# Variants of an antibody Fv against a bacterial ThsB TIR-like protein

The starting design was an antibody Fv modelled against a helical stretch and the adjoining loops of a bacterial Thoeris protein ThsB TIR-like domain-containing protein.

Target sequence: MGAHLASLLDDLGGDMAKTRMFISFDYDHDDALKTLLVGQAKNPDSPFELADWSIKEHIDGDWKAKARTRIRAVDVVCVICGGQTDTAAGVSAELEIAKEEGKPHFLLNGYSGKEGKKPKAATAVDKVYEWTWENLKQLVGGAR

Starting design: VH: QITLKESGPTLVKPTQTLTLTCTVSGFSLTSNRVHWIRQPPGKALEWLGVIYRDGDTDYNAAFMSRLTITKDNSKNQVVLTMNNMDPVDTATYYCARLNSDTSSFDYWGQGTLVTVSS VL: DIQMTQSPSSLSASVGDRVTITCKASQDIYVGLAWYQQKPGKAPKLLIYDTSSRFTGVPDRFSGSGYGTDFTFTISSLQPEDIATYFCQQAVPDTRTFGQGTKLEIK

The two are predicted to dock like this:
Amino acid sequence: MGAHLASLLDDLGGDMAKTRMFISFDYDHDDALKTLLVGQAKNPDSPFELADWSIKEHIDGDWKAKARTRIRAVDVVCVICGGQTDTAAGVSAELEIAKEEGKPHFLLNGYSGKEGKKPKAATAVDKVYEWTWENLKQLVGGAR
Amino acid sequence: QITLKESGPTLVKPTQTLTLTCTVSGFSLTSNRVHWIRQPPGKALEWLGVIYRDGDTDYNAAFMSRLTITKDNSKNQVVLTMNNMDPVDTATYYCARLNSDTSSFDYWGQGTLVTVSS
Amino acid sequence: DIQMTQSPSSLSASVGDRVTITCKASQDIYVGLAWYQQKPGKAPKLLIYDTSSRFTGVPDRFSGSGYGTDFTFTISSLQPEDIATYFCQQAVPDTRTFGQGTKLEIK
């Protein structure tokens, strides 16, 4: 029992496993905001890591099935809310998939001093949180 | 195979309007955005502007008063129009595709040198 | 606008040498930096994005590092085909700006 447990902890590096995150963002307008979140994930103290995603196109049917597989494989979905997110059909579809799969998710306001738009699949209970390092850590941990 | 190709005049007189056409292949303008970038001889690249897949545009503030970018999705063409050309606008003009996953220009046209002189 | 300052402006090195080029941003750009190679008469080619990620097909002798305002591009063992001008480009925020370039020659 003890030797097996110690071996398991050694395999995990003796530390907490990071939360795997899927980033949903407006592919046309908000790639710069996605890059900011990538930078925060690279912080050594980050409680999360990003899935290795290469989402190239939004294609009917096939793309949604691929997105669903990827969303199932992560612990949480983060939606970046930018200026045109309310018309970003791909972001709305990814949020809808997260809800259908019962996947934890949260919405971040992508702009300081400017209110980001919710995707169409968001409802009144989907709050848009201010993008701060402290909020991001709490949201990744499950706080809502 | 993804390609972009710039075409248009190589010599323009001062005060005239430059029109350059970027013809794309291997990707759709309804799914991708295209940028215009220029490089004056011996100088750094300068970003001019972008046309988004929905037809919105953003321009570099230094050029926005005389710069227009338009497109025709069915012809796979993006058009740069630049008014009131001056000898300092002499440069190689490129169109390039931005890859949103890398936030970087993954495919560029070969470029076209535009000389502005009398 | 964010100014990108590259150094050195030119560099001469031997085949097999380790080559280092630096780029400084006038404001914090976190990891939003790309590196391009431009050979004479050709358009730039993307090598590195997000500071340290190699683009598809780029040899592993090319690498990048940095965070915030100070960035480094390295060729671990210079090859004859690496003669080119190298540019950095900030990818965040909206207006994209480029370094002035580093001309690399083989001596």
């Amino acid at each position: 029992m003890g030797a097996h447990l110690a071996s398991l902890l050694d395999d995990l590096g003796g530390d907490m496993a990071k939360t795997r995150m899927f980033i949903s963002f407006d592919y046309d307008h908000d790639d710069a905001l996605k890059t900011l979140l990538v930078g925060q994930a690279k912080n050594p103290d980050s409680p999360f890591e990003l899935a290795d995603w290469s989402i190239k196109e939004h294609i009917d049917g096939d793309w949604k099935a691929k997105a669903r597989t990827r969303i199932r494989a992560v612990d949480v979905v983060c939606v970046i809310c930018g200026g045109q997110t309310d018309t970003a059909a791909g972001v709305s579809a990814e949020l809808e998939i997260a809800k259908e799969e019962g996947k934890p998710h949260f919405l971040l306001n992508g702009y300081s001093g400017k209110e980001g738009k919710k995707p169409k699949a968001a409802t009144a209970v989907d709050k848009v949180y201010e993008w701060t390092w402290e909020n991001l850590k709490q949201l990744v941990g499950g706080a809502r | 195979q993804i390609t972009l190709k710039e075409s248009g005049p190589t010599l323009v007189k001062p005060t005239q309007t430059l029109t350059l056409t970027c013809t794309v292949s291997g990707f759709s303008l309804t799914s991708n955005r295209v940028h215009w970038i220029r490089q004056p001889p011996g100088k750094a690249l300068e970003w001019l502007g972008v046309i988004y897949r929905d037809g919105d545009t953003d321009y570099n503030a230094a050029f926005m008063s005389r710069l227009t970018i338009t497109k025709d999705n069915s012809k796979n063409q993006v058009v740069l129009t630049m008014n009131n050309m001056d000898p300092v606008d002499t440069a190689t003009y490129y169109c390039a595709r931005l890859n949103s996953d890398t936030s970087s220009f993954d495919y560029w046209g070969q470029g076209t040198l535009v000389t502005v002189s009398s | 606008d964010i100014q990108m300052t590259q150094s050195p402006s030119s560099l001469s090195a031997s085949v097999g040498d380790r080559v280092t080029i630096t780029c400084k941003a006038s404001q914090d750009i976190y990891v939003g930096l790309a590196w391009y190679q431009q050979k004479p008469g050709k358009a730039p080619k993307l090598l590195i994005y997000d500071t340290s990620s190699r683009f598809t097909g780029v040899p592993d002798r090319f690498s990048g590092s940095g965070y915030g305002t100070d960035f480094t591009f390295t060729i671990s063992s210079l090859q004859p085909e690496d003669i080119a001008t190298y540019f950095c480009q900030q990818a965040v925020p909206d207006t994209r700006t480029f370094g002035q370039g580093t001309k690399l020659e083989i001596k």

All structures and outcomes were computational, with a prediction rather than an assay deciding each verdict. Binder residues are marked HC (heavy chain) or LC (light chain) and numbered sequentially along each chain.

The heavy chain covered the target loop from Tyr27 to His29. Beside that loop, target Asp31 formed salt bridges with HC Arg33 and LC Arg96 and a hydrogen bond with HC Ser103. The light chain extended along the helix, touching target residues from Leu36 to Lys42. Each step introduced one mutation into the baseline, the best design up to that point.

## Step 1: HC p.Thr102Ile

HC Thr102, in CDR-H3, only grazed target Lys34. Its replacement with isoleucine was predicted to be harmless but brought no gain, so the starting design remained the baseline. Isoleucine made equally little contact, suggesting that this side chain contributed little. HC Arg33 lost its hydrogen bond to the target Tyr27 backbone at no apparent cost.

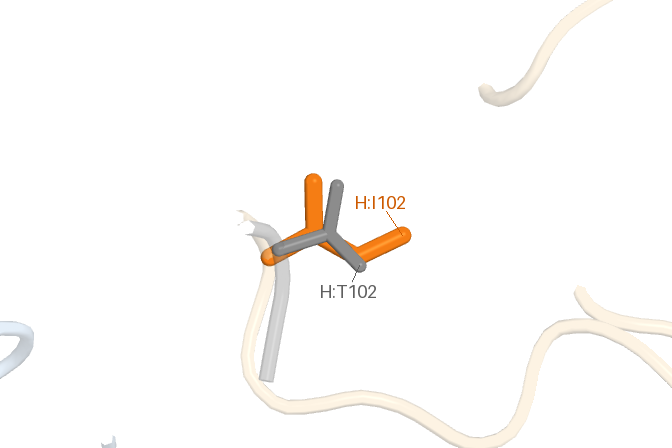
HC p.Thr102Ile, with the old side chain in gray and the new in orange; target residues, otherwise blue, were too distant to be drawn. In every panel, a dashed line is a polar contact in that particular model; the discussion ignores those that don't recur across predictions.

## Step 2: HC p.Ser100Asn

Asparagine replaced HC Ser100, a CDR-H3 residue that lay against target Tyr27 and hydrogen-bonded to its backbone. Predicted affinity rose, and the variant became the baseline.

Asparagine kept both interactions, and the differences appeared elsewhere. HC Asp54 gained a hydrogen bond to target His29, while LC Tyr30 met target Gly39 and hydrogen-bonded to Gln40. HC Arg33 and HC Asp101 gave up some contact with the target loop. The benefit may therefore have come from a small resettling of the whole interface.

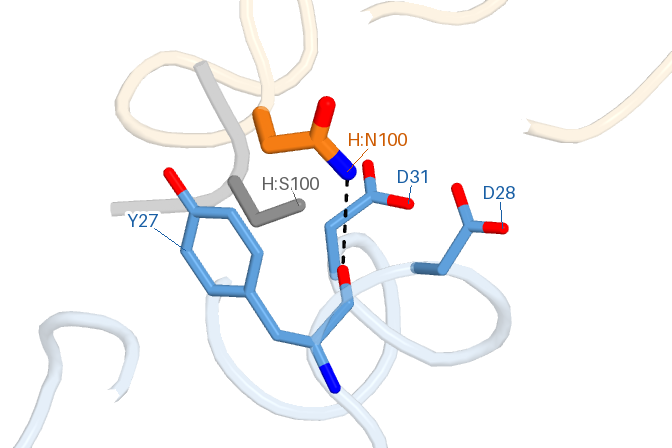
HC p.Ser100Asn beside target Tyr27, Asp28 and Asp31.

## Step 3: LC p.Arg96Ile

LC Arg96, the CDR-L3 residue salt-bridged to target Asp31, was changed to isoleucine. The variant was a far poorer predicted binder and was discarded. It could not be placed reliably on the target, so its contacts were unknown. A short hydrocarbon side chain cannot pair with a carboxylate, and the missing salt bridge was the likely cause.

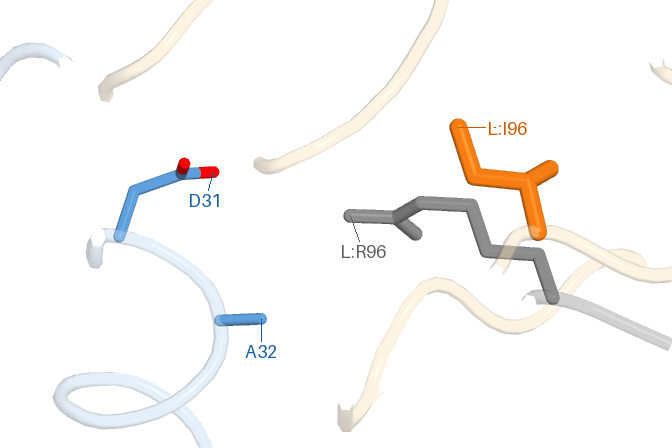
LC p.Arg96Ile with target Asp31 and Ala32.

## Step 4: HC p.Ser103Ala

In CDR-H3, HC Ser103 hydrogen-bonded to target Asp31. With alanine in its place, the design came out far behind in the prediction, and serine was kept. No trustworthy bound arrangement emerged. Since alanine lacks only the hydroxyl of serine, the result pointed to that group as an important partner for the aspartate.

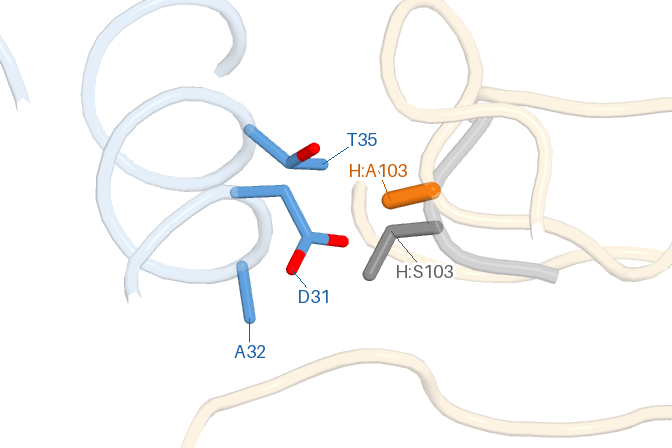
HC p.Ser103Ala near target Asp31, Ala32 and Thr35.

## Step 5: HC p.Arg33Thr

Threonine was substituted for HC Arg33 in CDR-H1, which paired with target Asp31 and hydrogen-bonded to the Asp28 backbone. Predicted affinity fell steeply, and the baseline stood. The geometry of the complex was too uncertain to interpret, but threonine is uncharged and was probably too short to reach either partner.

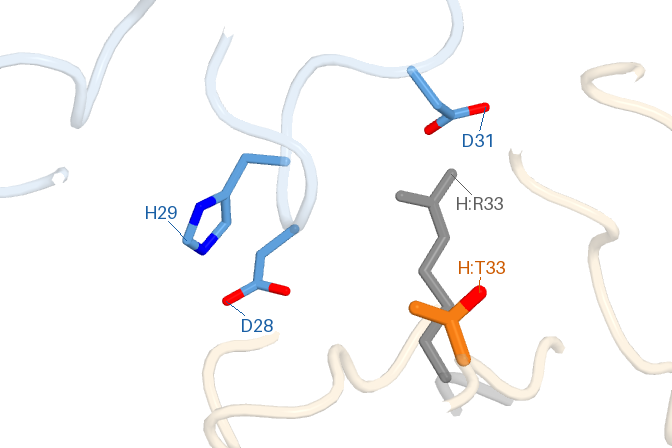
HC p.Arg33Thr with target Asp28, His29 and Asp31.

## Step 6: HC p.Asp56Tyr

HC Asp56, in CDR-H2, made only marginal contact with target His29 and Gln84. Mutation to tyrosine left predicted affinity about level and was not carried forward. The ring did rest against target Gln84, but this added contact apparently offered no net advantage.

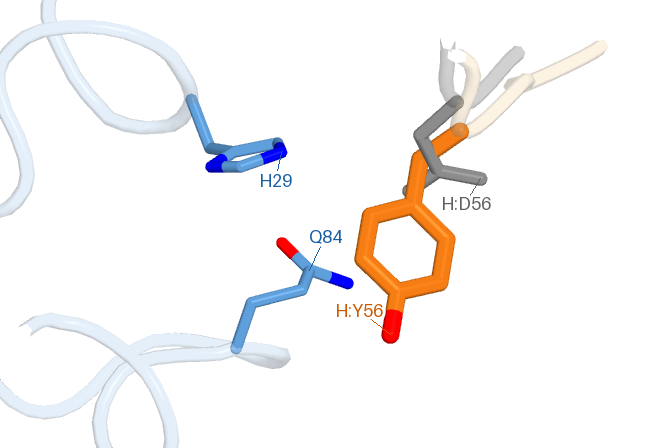
HC p.Asp56Tyr beside target His29 and Gln84.

## Step 7: HC p.Asn100His

Histidine replaced HC Asn100, which touched target Tyr27 and hydrogen-bonded to its backbone. The variant was expected to be a weaker binder, so asparagine stayed. Histidine still leaned on the tyrosine, but the backbone hydrogen bond disappeared, as did that between HC Asp54 and target His29. The bulkier ring may have been unable to aim a polar group at the backbone as serine and asparagine had.

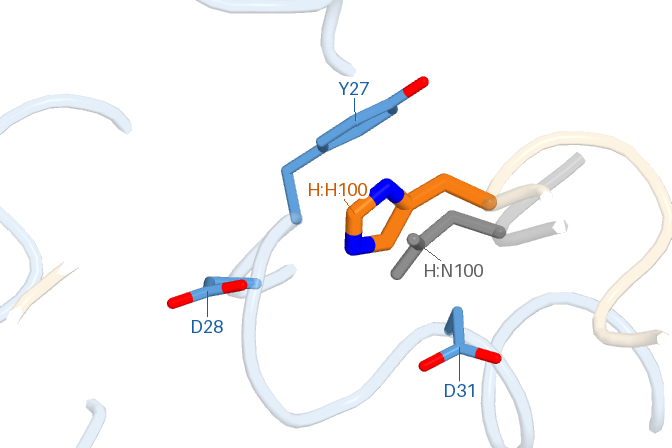
HC p.Asn100His with target Tyr27, Asp28 and Asp31.

## Step 8: LC p.Val31Thr

LC Val31, in CDR-L1, sat against Gly39 of the target helix and was exchanged for the similarly shaped threonine. This mutation was predicted to be helpful and joined HC p.Ser100Asn in the baseline.

Threonine preserved the glycine contact. In addition, LC Asp50 formed a salt bridge with target Lys42, LC Pro93 reached target Leu36, and HC Ser103 settled against target Asp31. A hydroxyl in place of a methyl group plausibly suited the polar surroundings of the lysine, although threonine made no hydrogen bond of its own to the target.

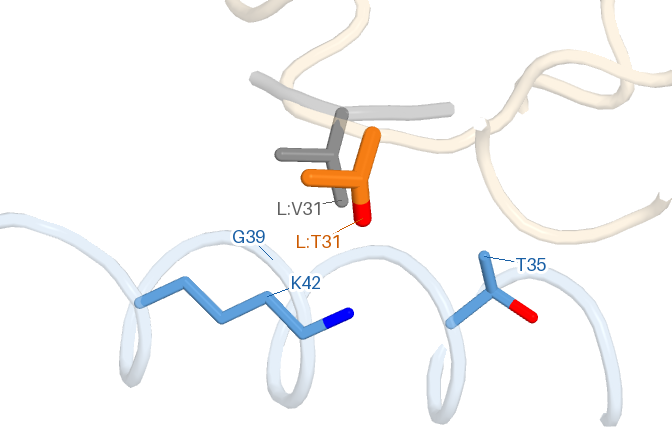
LC p.Val31Thr alongside target Thr35, Gly39 and Lys42.

## Step 9: HC p.Tyr52Glu

HC Tyr52 in CDR-H2 lay across target Asp28 and His29. Changing it to glutamate was predicted to be very harmful, and tyrosine was retained. Glutamate touched only the histidine, and the HC Arg53 backbone lost its hydrogen bond to target Asp28. HC Asp54 no longer crowded that aspartate, but any relief was insufficient. Losing the aromatic surface and adding negative charge near an acidic loop could both have contributed.

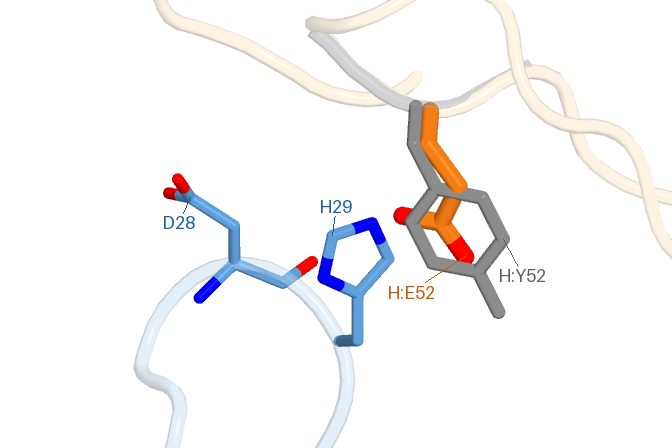
HC p.Tyr52Glu with target Asp28 and His29.

## Step 10: HC p.Ser103Thr

HC Ser103, by now both hydrogen-bonded to and packed against target Asp31, was mutated to threonine. The result was expected to be a much weaker binder and was set aside. Its position on the target could not be modelled with confidence. Threonine retains a hydroxyl, so its extra methyl group may have crowded the site or turned the hydroxyl away. Together with the alanine result, this suggested a need for both small size and hydrogen bonding.

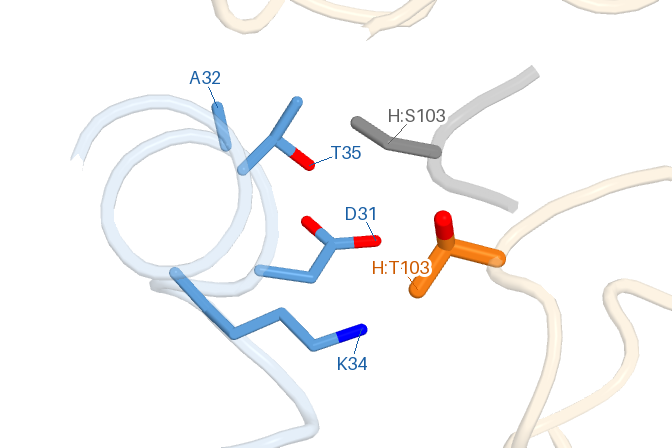
HC p.Ser103Thr among target Asp31, Ala32, Lys34 and Thr35.

## Step 11: HC p.Arg33Gln

Glutamine took the place of HC Arg33, the partner of target Asp31 and the Asp28 backbone. The variant was probably a poorer predicted binder, and the baseline was unchanged. Glutamine kept the backbone hydrogen bond and also bonded to the target Asp28 side chain, but the salt bridge was gone. Its reach may have let it preserve more than threonine could, while neither supplied the positive charge.

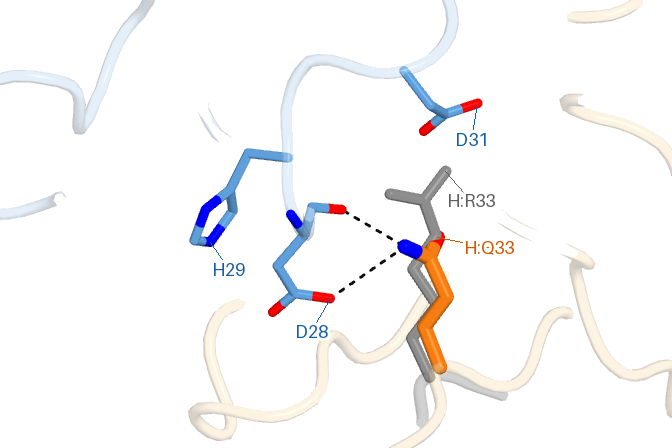
HC p.Arg33Gln beside target Asp28, His29 and Asp31.

## Step 12: HC p.Asp56Ile

HC Asp56, still only brushing target His29 and Gln84, was changed to isoleucine. The variant came out ahead in the prediction and became the baseline.

Isoleucine packed against target Gln84. Nearby, target Asp28 was no longer close to the like-charged HC Asp54, although it also lost contact with HC Tyr52 and its hydrogen bond to the HC Arg53 backbone. In an earlier baseline, tyrosine had also removed the charge and reached the glutamine, without benefit. The compact, branched shape of isoleucine, or the eased repulsion that accompanied it, may thus have made the difference.

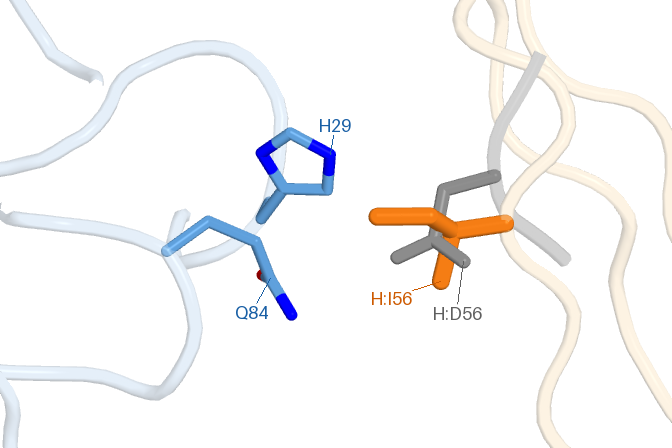
HC p.Asp56Ile with target His29 and Gln84.

## Step 13: LC p.Gly32Val

Valine was introduced at LC Gly32, a CDR-L1 position that scarcely reached target Thr35. The prediction put the variant roughly level with the baseline, and glycine stayed. Valine contacted target Thr35 and Leu36, and HC Tyr52 regained target Asp28, but LC Pro93 parted from the leucine. The gains and the loss may have cancelled.

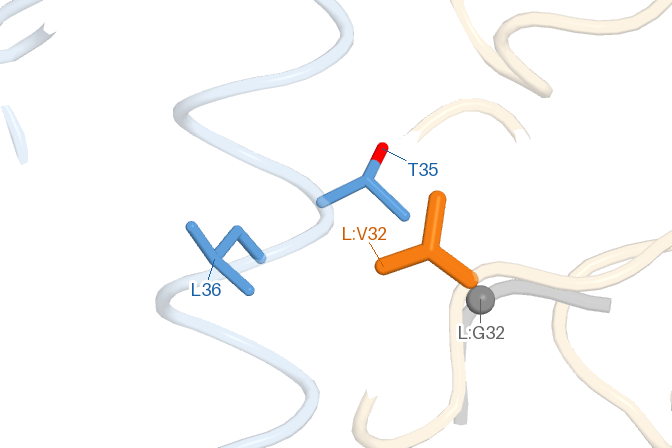
LC p.Gly32Val next to target Thr35 and Leu36.

## Step 14: LC p.Tyr30Gln

LC Tyr30 in CDR-L1 spanned Leu36, Gly39 and Gln40 of the target helix. Predicted affinity fell when glutamine replaced it, and the mutation was dropped. The new side chain touched and hydrogen-bonded to target Gln40 but left the leucine and glycine. A local polar bond apparently could not replace the broad coverage of an aromatic ring.

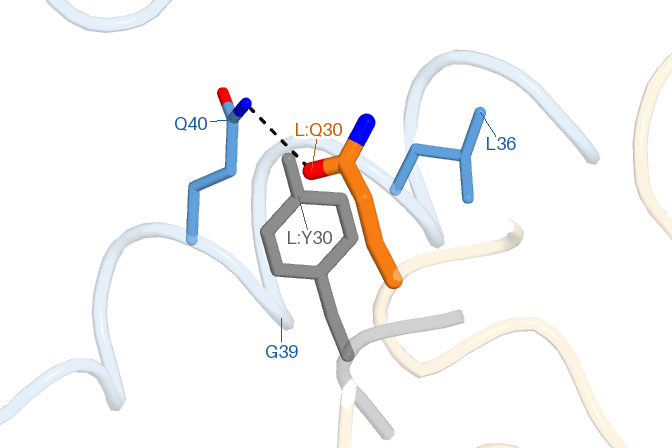
LC p.Tyr30Gln with target Leu36, Gly39 and Gln40.

## Step 15: HC p.Asp54Glu

HC Asp54 in CDR-H2, hydrogen-bonded to target His29, was lengthened to glutamate. The mutation was predicted to be neutral and was not adopted. Glutamate maintained the bond and added packing against the histidine, suggesting that either acidic side chain could serve.

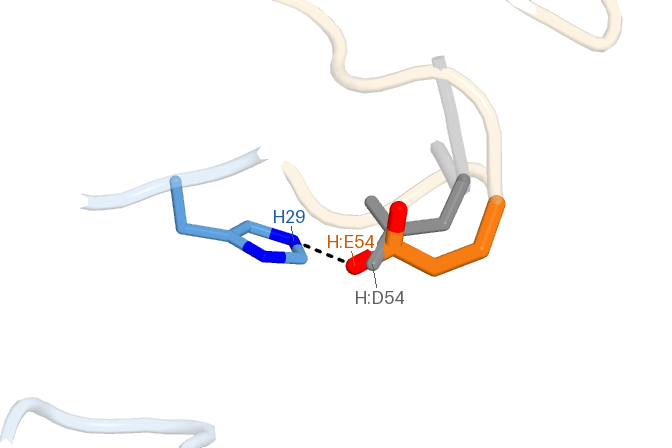
HC p.Asp54Glu beside target His29.

## The resulting design

The highest-ranked design carried HC p.Ser100Asn, LC p.Val31Thr and HC p.Asp56Ile. It was a far better predicted binder than the starting design, although confidence in its modelled interface was only moderate.

Final design: VH: QITLKESGPTLVKPTQTLTLTCTVSGFSLTSNRVHWIRQPPGKALEWLGVIYRDGITDYNAAFMSRLTITKDNSKNQVVLTMNNMDPVDTATYYCARLNNDTSSFDYWGQGTLVTVSS VL: DIQMTQSPSSLSASVGDRVTITCKASQDIYTGLAWYQQKPGKAPKLLIYDTSSRFTGVPDRFSGSGYGTDFTFTISSLQPEDIATYFCQQAVPDTRTFGQGTKLEIK

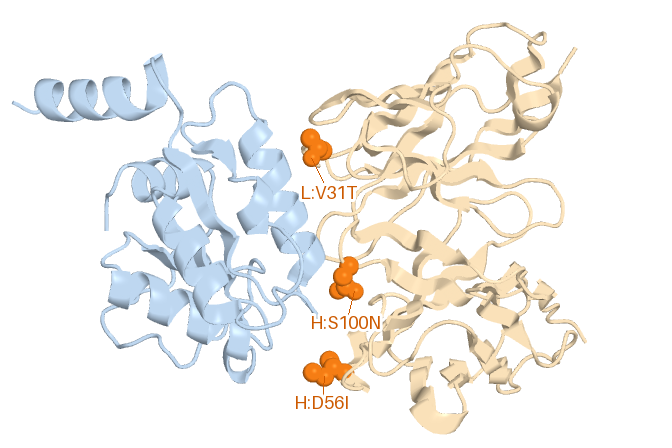
The whole final complex, with the target in pale blue, the binder in pale orange and the side chains that differ from the start as orange spheres.

## What the predictions favored

The predictions favored, above all, a close polar match to target Asp31: arginine at HC 33 and LC 96, and serine at HC 103. They also favored aromatic coverage on both sides, from HC Tyr52 at target His29 and from LC Tyr30 along the helix. HC Arg53, HC Asp101, LC Asp50, LC Tyr67 and LC Pro93 contacted the target too, but their importance was not tested.

Predicted affinity improved around this core, with asparagine at HC 100 facing the target Tyr27 backbone, a small polar threonine at LC 31 near target Gly39 and Lys42, and a branched hydrophobic isoleucine at HC 56 against target Gln84. Extra contact alone did not ensure a gain, as HC Tyr56, HC Glu54 and LC Val32 showed. The changes the predictions disfavored were removing a positive charge from around target Asp31, enlarging HC Ser103 or deleting its hydroxyl, giving up the backbone hydrogen bond at HC 100, trading the ring of LC Tyr30 for an amide, and placing an acid at HC 52.